Client: The target is the Escherichia coli protein YobA: HAHLTHQYPAANAQVTAAPQAITLNFSEGVETGFSGAKITGPKNENIKTLPAKRNEQDQKQLIVPLADSLKPGTYTVDWHVVSVDGHKTKGHYTFSVK

The starting design is a 90-residue minibinder: QKEIFTLKGNPDSNFAKAIVSLAEKNGFEVEVEELDADYLEYYEQIKSQMKKLIRKLRKRGAKEDADALFRLKQRMVKIFEENEFEEVKQ

Computed backbone of the complex, before any changes:
């Protein structure tokens, strides 16, 4: 099973610069077509993302580009991943933009 | 002039790459349309594209490539139909 090993922004982190992408690192290689993240903003709004991609130099990192700059507030990330071995896992965490 | 095969999906996906590779090997020009959709819609699109390409490959006599893609499709279906996403707790 793939599990989230670390992410940027980190869970419960408060960042001062709005990130251009969410990155999710897993214990196993990921299948991008079935993997992704839904990001909910501080007003419960859906945050628009671009198609997820796998880091060319790290098959275990999923990159979820953001369409727009994030405003200050707390964001919820609901992620789901399919590992290359076919296992399916999901989870969630939050981070904040100052 | 090559026949065009249109792929709707995420071009970074290993399943999409396999479709592109087999289509190009067999004389198709592949046009990719990025799909802004959830994983369920993505799954249905990729399954449909595999089915279409398998049929076209068999019609052209590319039996080995069609069979390889069919086996890949079966593996993908098994992955998608096996258990729901399991919640991970920290």
């Amino acid at each position: 099973h793939a599990h989230l090993t670390h992410q940027y922004p980190a869970a419960n982190a408060q960042v001062t610069a709005a990130p251009q992408a969410i990155t999710l690192n897993f214990s196993e290689g990921v299948e991008t077509g079935f993997s992704g993240a839904k990001i909910t903003g501080p007003k419960n709004e859906n945050i628009k993302t671009l198609p997820a991609k796998r880091n060319e130099q790290d098959q275990k990192q999923l990159i979820v580009p953001l369409a727009d700059s994030l405003k200050p507030g707390t964001y919820t990330v609901d992620w789901h991943v399919v590992s290359v071995d076919g296992h399916k896992t999901k989870g969630h965490y939050t981070f904040s933009v100052k | 002039q090559k026949e065009i095969f249109t792929l709707k999906g995420n071009p970074d996906s290993n399943f999409a790459k396999a479709i592109v590779s087999l289509a190009e090997k067999n004389g198709f020009e592949v046009e990719v349309e990025e799909l802004d959709a959830d994983y369920l819609e993505y799954y249905e699109q990729i399954k449909s594209q595999m089915k279409k390409l398998i049929r076209k490959l068999r019609k052209r006599g590319a039996k080995e490539d069609a069979d390889a893609l069919f086996r890949l499709k079966q593996r993908m279906v098994k992955i998608f139909e096996e258990n729901e996403f399991e919640e991970v707790k920290q």

How does it sit?

Consultant: Binder Phe15, Tyr39, Tyr42, Tyr43 and Met76 gather around target Phe34. The binder loop leading into helix 1 hydrogen bonds with target Glu31, Ala52 and Arg54, while the binder's tail pairs with the target strand spanning Lys88 to Lys90. All structures and outcomes here are computed, so verdicts on binding describe the quality of a predicted interface, unsupported by experiment.

Client: Take residues as the binder's unless we say target. Round 1 is p.Phe15Met/p.Ile79Thr/p.Glu82Gly/p.Glu87Tyr. Phe15 rests against target Glu31 and Phe34, Ile79 against target Gly86, and Glu87 meets target Lys90 and His92. Glu82 has no regular partner. What happens?

Consultant: This is expected to hurt, so the starting design remains our reference, the best so far. No reliable placement emerges. Trimming two hydrophobic contacts may contribute, but no single mutation can be blamed.

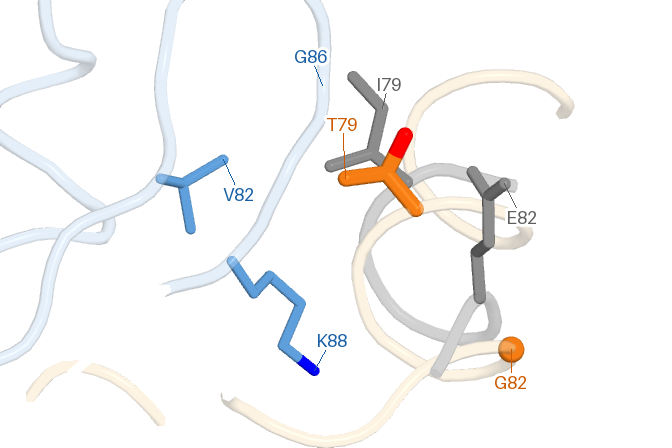
Mutations p.Ile79Thr/p.Glu82Gly, with old side chains gray, new ones orange, and target Val82, Gly86 and Lys88 blue. In every panel, a dashed line is a polar contact in that particular model; the discussion ignores those that don't recur across predictions.

Client: Round 2 is p.Ser13Arg/p.Ile79Ser/p.Glu84Tyr/p.Glu87Trp. Loop residue Ser13 hydrogen bonds to target Glu31, Glu84 grazes target Lys88, and Ile79 and Glu87 sit as before.

Consultant: It is expected to hurt badly, and the binding arrangement becomes uncertain. Both rounds make position 79 polar and 87 aromatic, which makes those changes suspects without separating them.

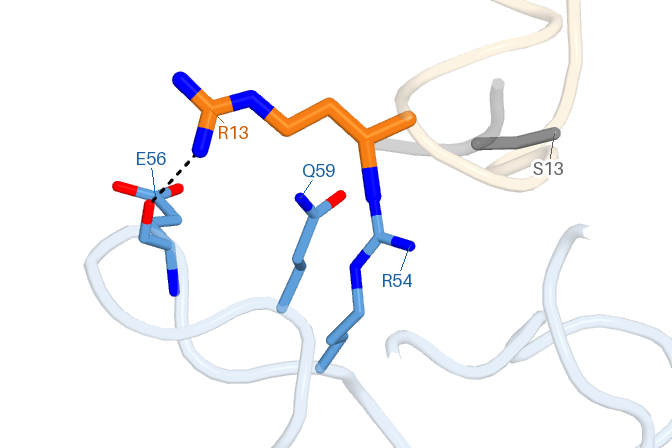
Mutation p.Ser13Arg, with the old binder overlaid on the new pose and target Arg54, Glu56 and Gln59 drawn.

Client: Round 3 is p.Asn83Gly, in the loop after helix 3. Asn83 hydrogen bonds to target Lys88 through its backbone.

Consultant: That is expected to help slightly, and it becomes the reference. Glycine keeps the bond, which needs no side chain. Its flexibility may ease the turn into the tail.

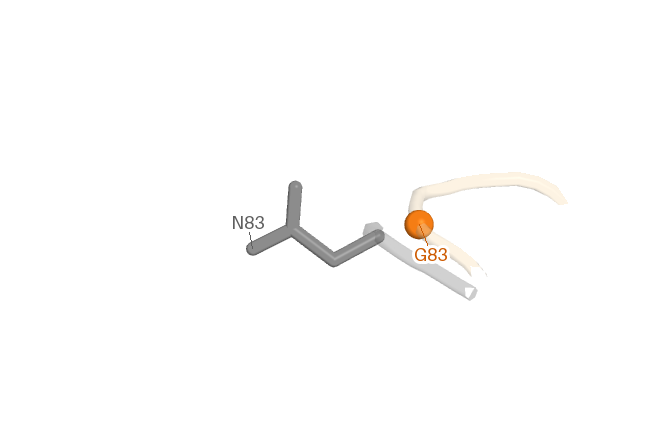
Mutation p.Asn83Gly, with no target residue near enough to draw.

Client: What about round 4, p.Tyr43Phe? Tyr43, on helix 2, leans on target Phe34.

Consultant: Little difference is expected, so the reference stands. Phenylalanine touches the same target ring, suggesting that the hydroxyl is dispensable.

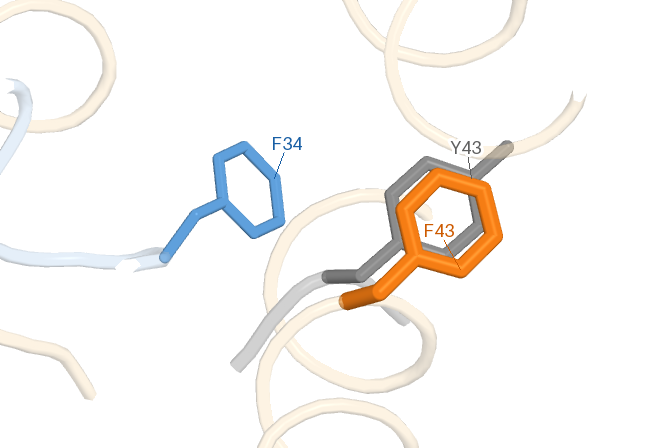
Mutation p.Tyr43Phe beside target Phe34.

Client: Round 5 is p.Asn14Asp/p.Tyr42Arg/p.Tyr43Phe/p.Met76Leu. Asn14, on helix 1, hydrogen bonds with target Glu31 and Arg54. The other three, on helices 2 and 3, contact target Phe34, and Tyr42 also meets target Gly33.

Consultant: Together they are expected to help, and all four carry forward. Asp14 forms a salt bridge with target Arg54 and keeps its backbone bond to target Glu31, despite their like charges. Arg42, Phe43 and Leu76 surround target Phe34, now joined by Ile46. The charge pairing or a better hydrophobic fit could explain the gain.

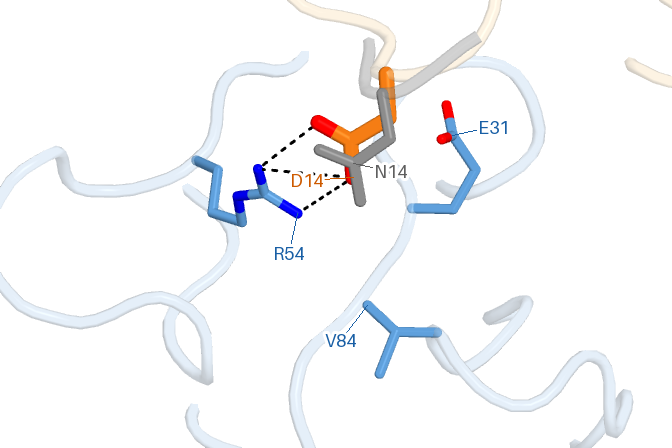
Mutation p.Asn14Asp with target Glu31, Arg54 and Val84.

Client: Round 6 is p.Asp14Asn/p.Phe15Tyr/p.Arg42Tyr/p.Phe43Tyr. Asp14 holds that salt bridge, and the others all touch target Phe34.

Consultant: This set is expected to hurt and is dropped. The tyrosines still reach target Phe34, but Asn14 offers target Arg54 only a hydrogen bond, and the neighboring loop loses bonds to target Thr32 and Ala52. The missing charge is a plausible cause, as is the added hydroxyl at 15.

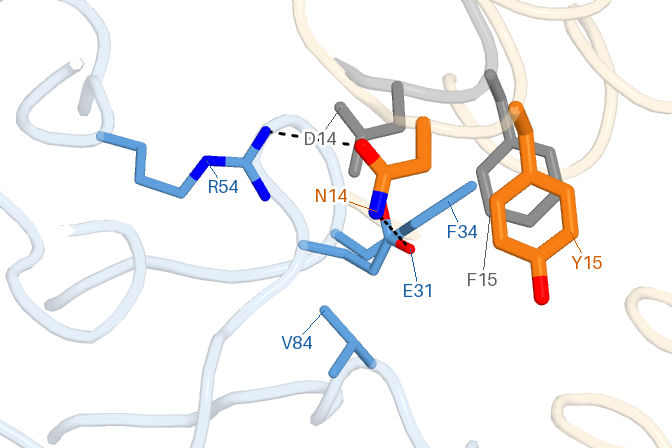
Mutations p.Asp14Asn/p.Phe15Tyr with target Glu31, Phe34, Arg54 and Val84.

Client: Round 7 is p.Ser13Asn/p.Asp14Tyr/p.Ile46Val/p.Ile79Gln. Ser13 bonds with target Glu31 and Thr32, and Asp14 with target Glu31 and Arg54. Ile46 touches target Phe34, and Ile79 target Gly86 and Lys88.

Consultant: These are expected to hurt greatly. The binder cannot be placed with confidence, so its contacts offer no explanation. Removing the salt bridge and two isoleucines could disturb several patches at once.

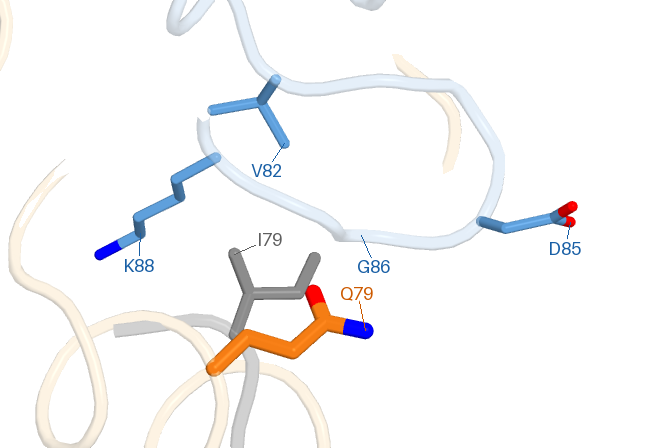
Mutation p.Ile79Gln with target Val82, Asp85, Gly86 and Lys88.

Client: Round 8 is p.Asn10Leu/p.Asp14Tyr/p.Arg42Tyr/p.Glu86Tyr. Asn10 bonds to the backbone of target Ala52, Asp14 pairs with target Arg54, and Arg42 lies against target Phe34. In the tail, Glu86 bonds to target His1, Lys88 and Lys90.

Consultant: The combination is expected to hurt severely. Leu10 only skims the surface, and Tyr14 trades the salt bridge for contacts with target Gln59 and Val84. Tyr42 still meets target Phe34, while Tyr86 keeps the backbone pairing but loses the bond to target His1. The new packing apparently cannot replace those polar interactions.

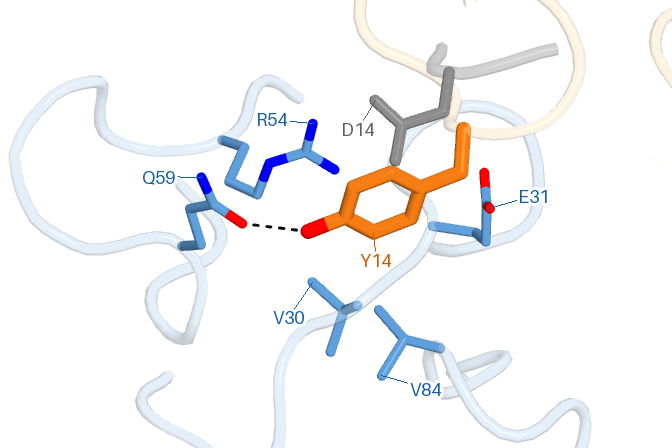
Mutation p.Asp14Tyr with target Val30, Glu31, Arg54, Gln59 and Val84.

Client: Round 9 is p.Glu84Asp, at a loop position that just brushes target Lys88.

Consultant: It is expected to be about neutral and is not kept. The shorter acid makes the same glancing contact, so its length probably matters little.

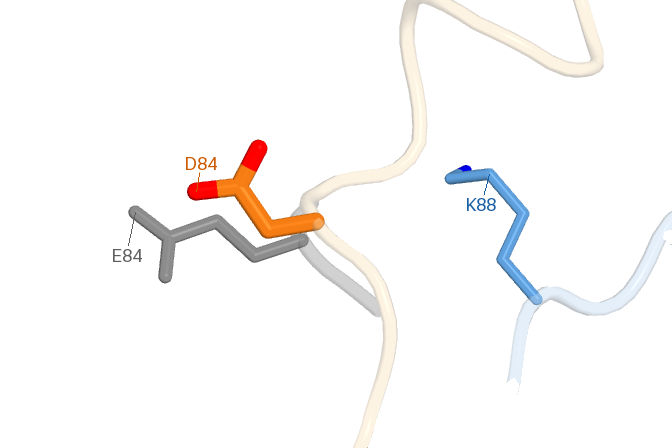
Mutation p.Glu84Asp near target Lys88.

Client: Round 10 is p.Phe43Tyr alone. Phe43 sits against target Phe34.

Consultant: No real change is expected, and Phe43 stays. Tyrosine preserves the contact. As in round 4, either ring seems to serve, so rounds 5 and 6 probably turn on their other mutations.

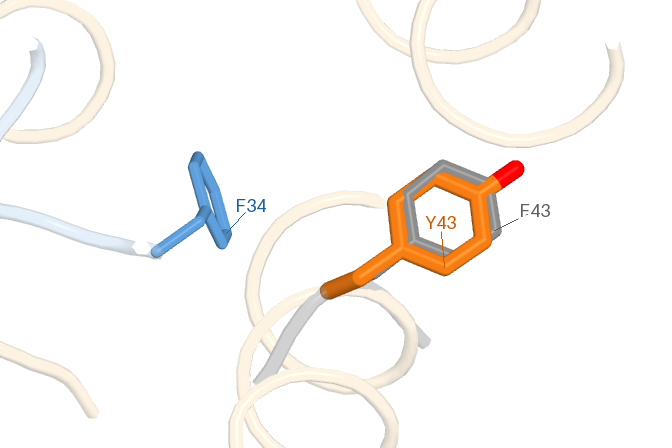
Mutation p.Phe43Tyr beside target Phe34.

Client: Round 11 is p.Val32Leu/p.Glu34Tyr/p.Glu64Lys/p.Val77Ile. Glu34, on strand 2, touches target Pro51. Val32 on that strand, and Glu64 and Val77 on helix 3, make no lasting target contact.

Consultant: This is expected to help a little, and all four enter the reference. Tyr34 rests on target Pro51, the other three remain off the interface, and Arg42 gains a hydrogen bond to the backbone of target Gly33. Aromatic rings often stack well on proline, though effects within the binder's fold could equally contribute.

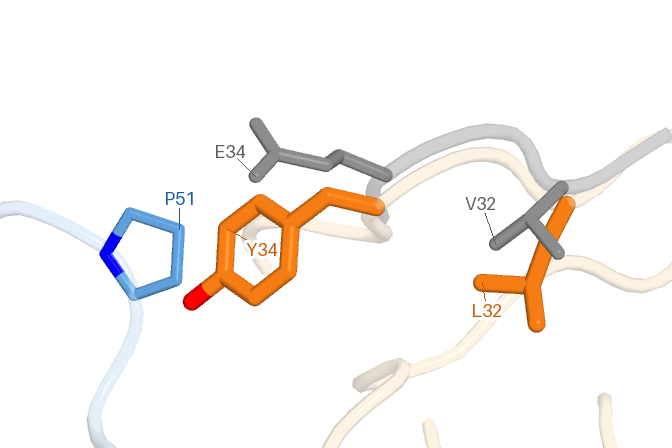
Mutations p.Val32Leu/p.Glu34Tyr with target Pro51.

Client: Round 12 is p.Asp12Tyr/p.Asp14Lys/p.Phe15His/p.Tyr39Ser. Asp12 engages target Thr32, Lys53 and Arg54, and Asp14 makes the salt bridge. Phe15 and Tyr39 flank target Phe34, with Tyr39 also reaching target His80.

Consultant: That is expected to hurt a great deal, leaving no trustworthy model of the complex. Lysine would plausibly repel target Arg54, while histidine and serine would give target Phe34 less hydrophobic cover.

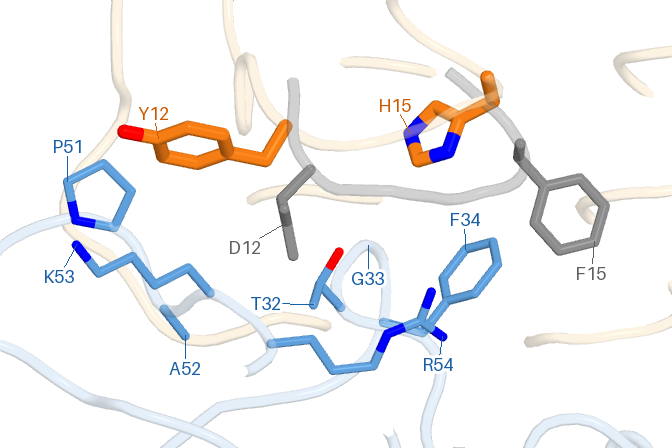
Mutations p.Asp12Tyr/p.Phe15His with target Thr32 to Phe34 and Pro51 to Arg54.

Client: Round 13 is p.Asp36Glu, at a loop residue with no consistent target partner.

Consultant: Predicted binding is essentially unchanged, so Asp36 stays. Glutamate finds no steady partner either, and it keeps the same charge, which probably explains the indifference.

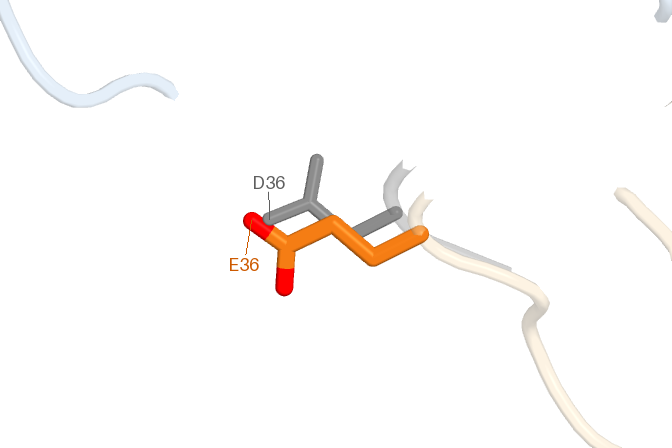
Mutation p.Asp36Glu, with no target residue within drawing range.

Client: Round 14 is p.Asp12Trp/p.Phe85Gln/p.Glu86Tyr/p.Val88Tyr. Asp12 bonds to target Thr32 and Arg54. Phe85 nestles among target His80 to Val82 and Lys88 to Lys90. Besides pairing with the target strand, Glu86 bonds to target His1, and Val88 touches target His3, Trp79 and Thr89.

Consultant: These are expected to hurt heavily. Trp12 hardly reaches target Thr32, Ser13 loses its bonds, and Gln85 retains only target Lys88 and Lys90. Both tyrosines preserve the backbone pairing and lie against the target's N-terminus. Strand pairing therefore seems insufficient when the loop's bonds and the tail's aromatic anchor are lost together.

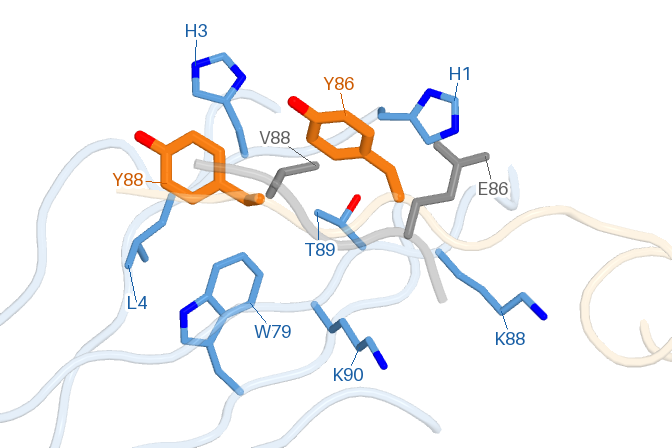
Mutations p.Glu86Tyr/p.Val88Tyr with target His1, His3, Leu4, Trp79 and Lys88 to Lys90.

Client: Round 15 is p.Ile46Leu/p.Lys47Ile/p.Phe80Tyr/p.Glu84Asp. Ile46 and Phe80, on helices 2 and 3, contact target Phe34. Lys47 has no stable target contact, and Glu84 grazes target Lys88.

Consultant: This is expected to hurt, so the reference holds. Leu46 still meets target Phe34, but Tyr80 leaves it, making a backbone bond to target Lys88, and Phe15 and Tyr39 lose that ring too. Ile47 and Asp84 add no contacts. A loosened cluster around target Phe34 is the likely cost.

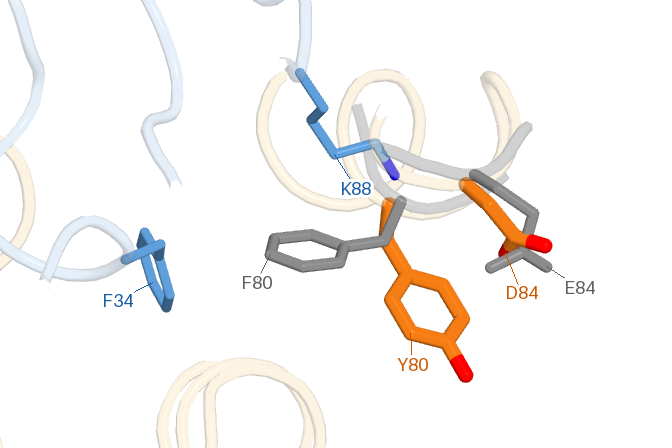
Mutations p.Phe80Tyr/p.Glu84Asp with target Phe34 and Lys88.

Client: Which design comes out best overall?

Consultant: The reference from round 11: QKEIFTLKGNPDSDFAKAIVSLAEKNGFEVELEYLDADYLERFEQIKSQMKKLIRKLRKRGAKKDADALFRLKQRLIKIFEEGEFEEVKQ

It carries p.Asn14Asp/p.Val32Leu/p.Glu34Tyr/p.Tyr42Arg/p.Tyr43Phe/p.Glu64Lys/p.Met76Leu/p.Val77Ile/p.Asn83Gly. It is predicted to be far better than the start, though confidence in its interface is moderate.

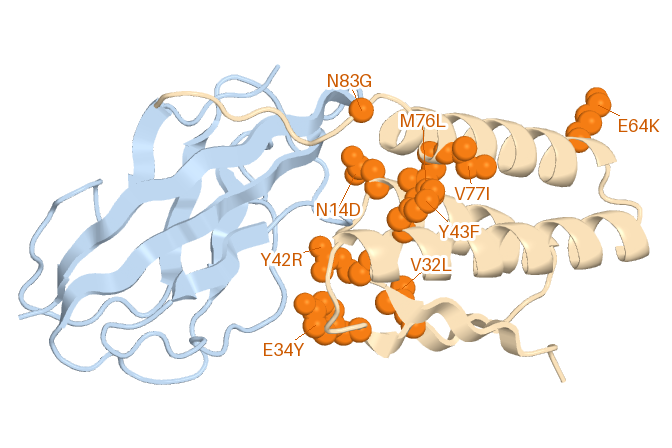
The whole final complex, with the target pale blue, the binder pale orange and side chains that differ from the start as orange spheres.

Client: So what does YobA want from a binder?

Consultant: The predictions favor three patches, although grouped mutations leave most individual contributions uncertain. One is a hydrophobic cradle for target Phe34, made of Phe15, Tyr39, Ile46, Leu76, Phe80 and either phenylalanine or tyrosine at 43, with Arg42 alongside. Another uses short polar side chains: Asn10, Asp12 and Ser13 for hydrogen bonds, and Asp14 opposite target Arg54. Nearby, tyrosine at 34 may suit target Pro51.

The third is the tail, where positions 86 and 88 pair with the target's backbone, supported by hydrophobic Ile79, flexible Gly83, aromatic Phe85, and Glu86 and Glu87 reaching target histidines. The predictions disfavor combinations that put bulky residues in the polar loop, remove the negative charge at 14, make 79 or 85 polar, or loosen the packing around target Phe34.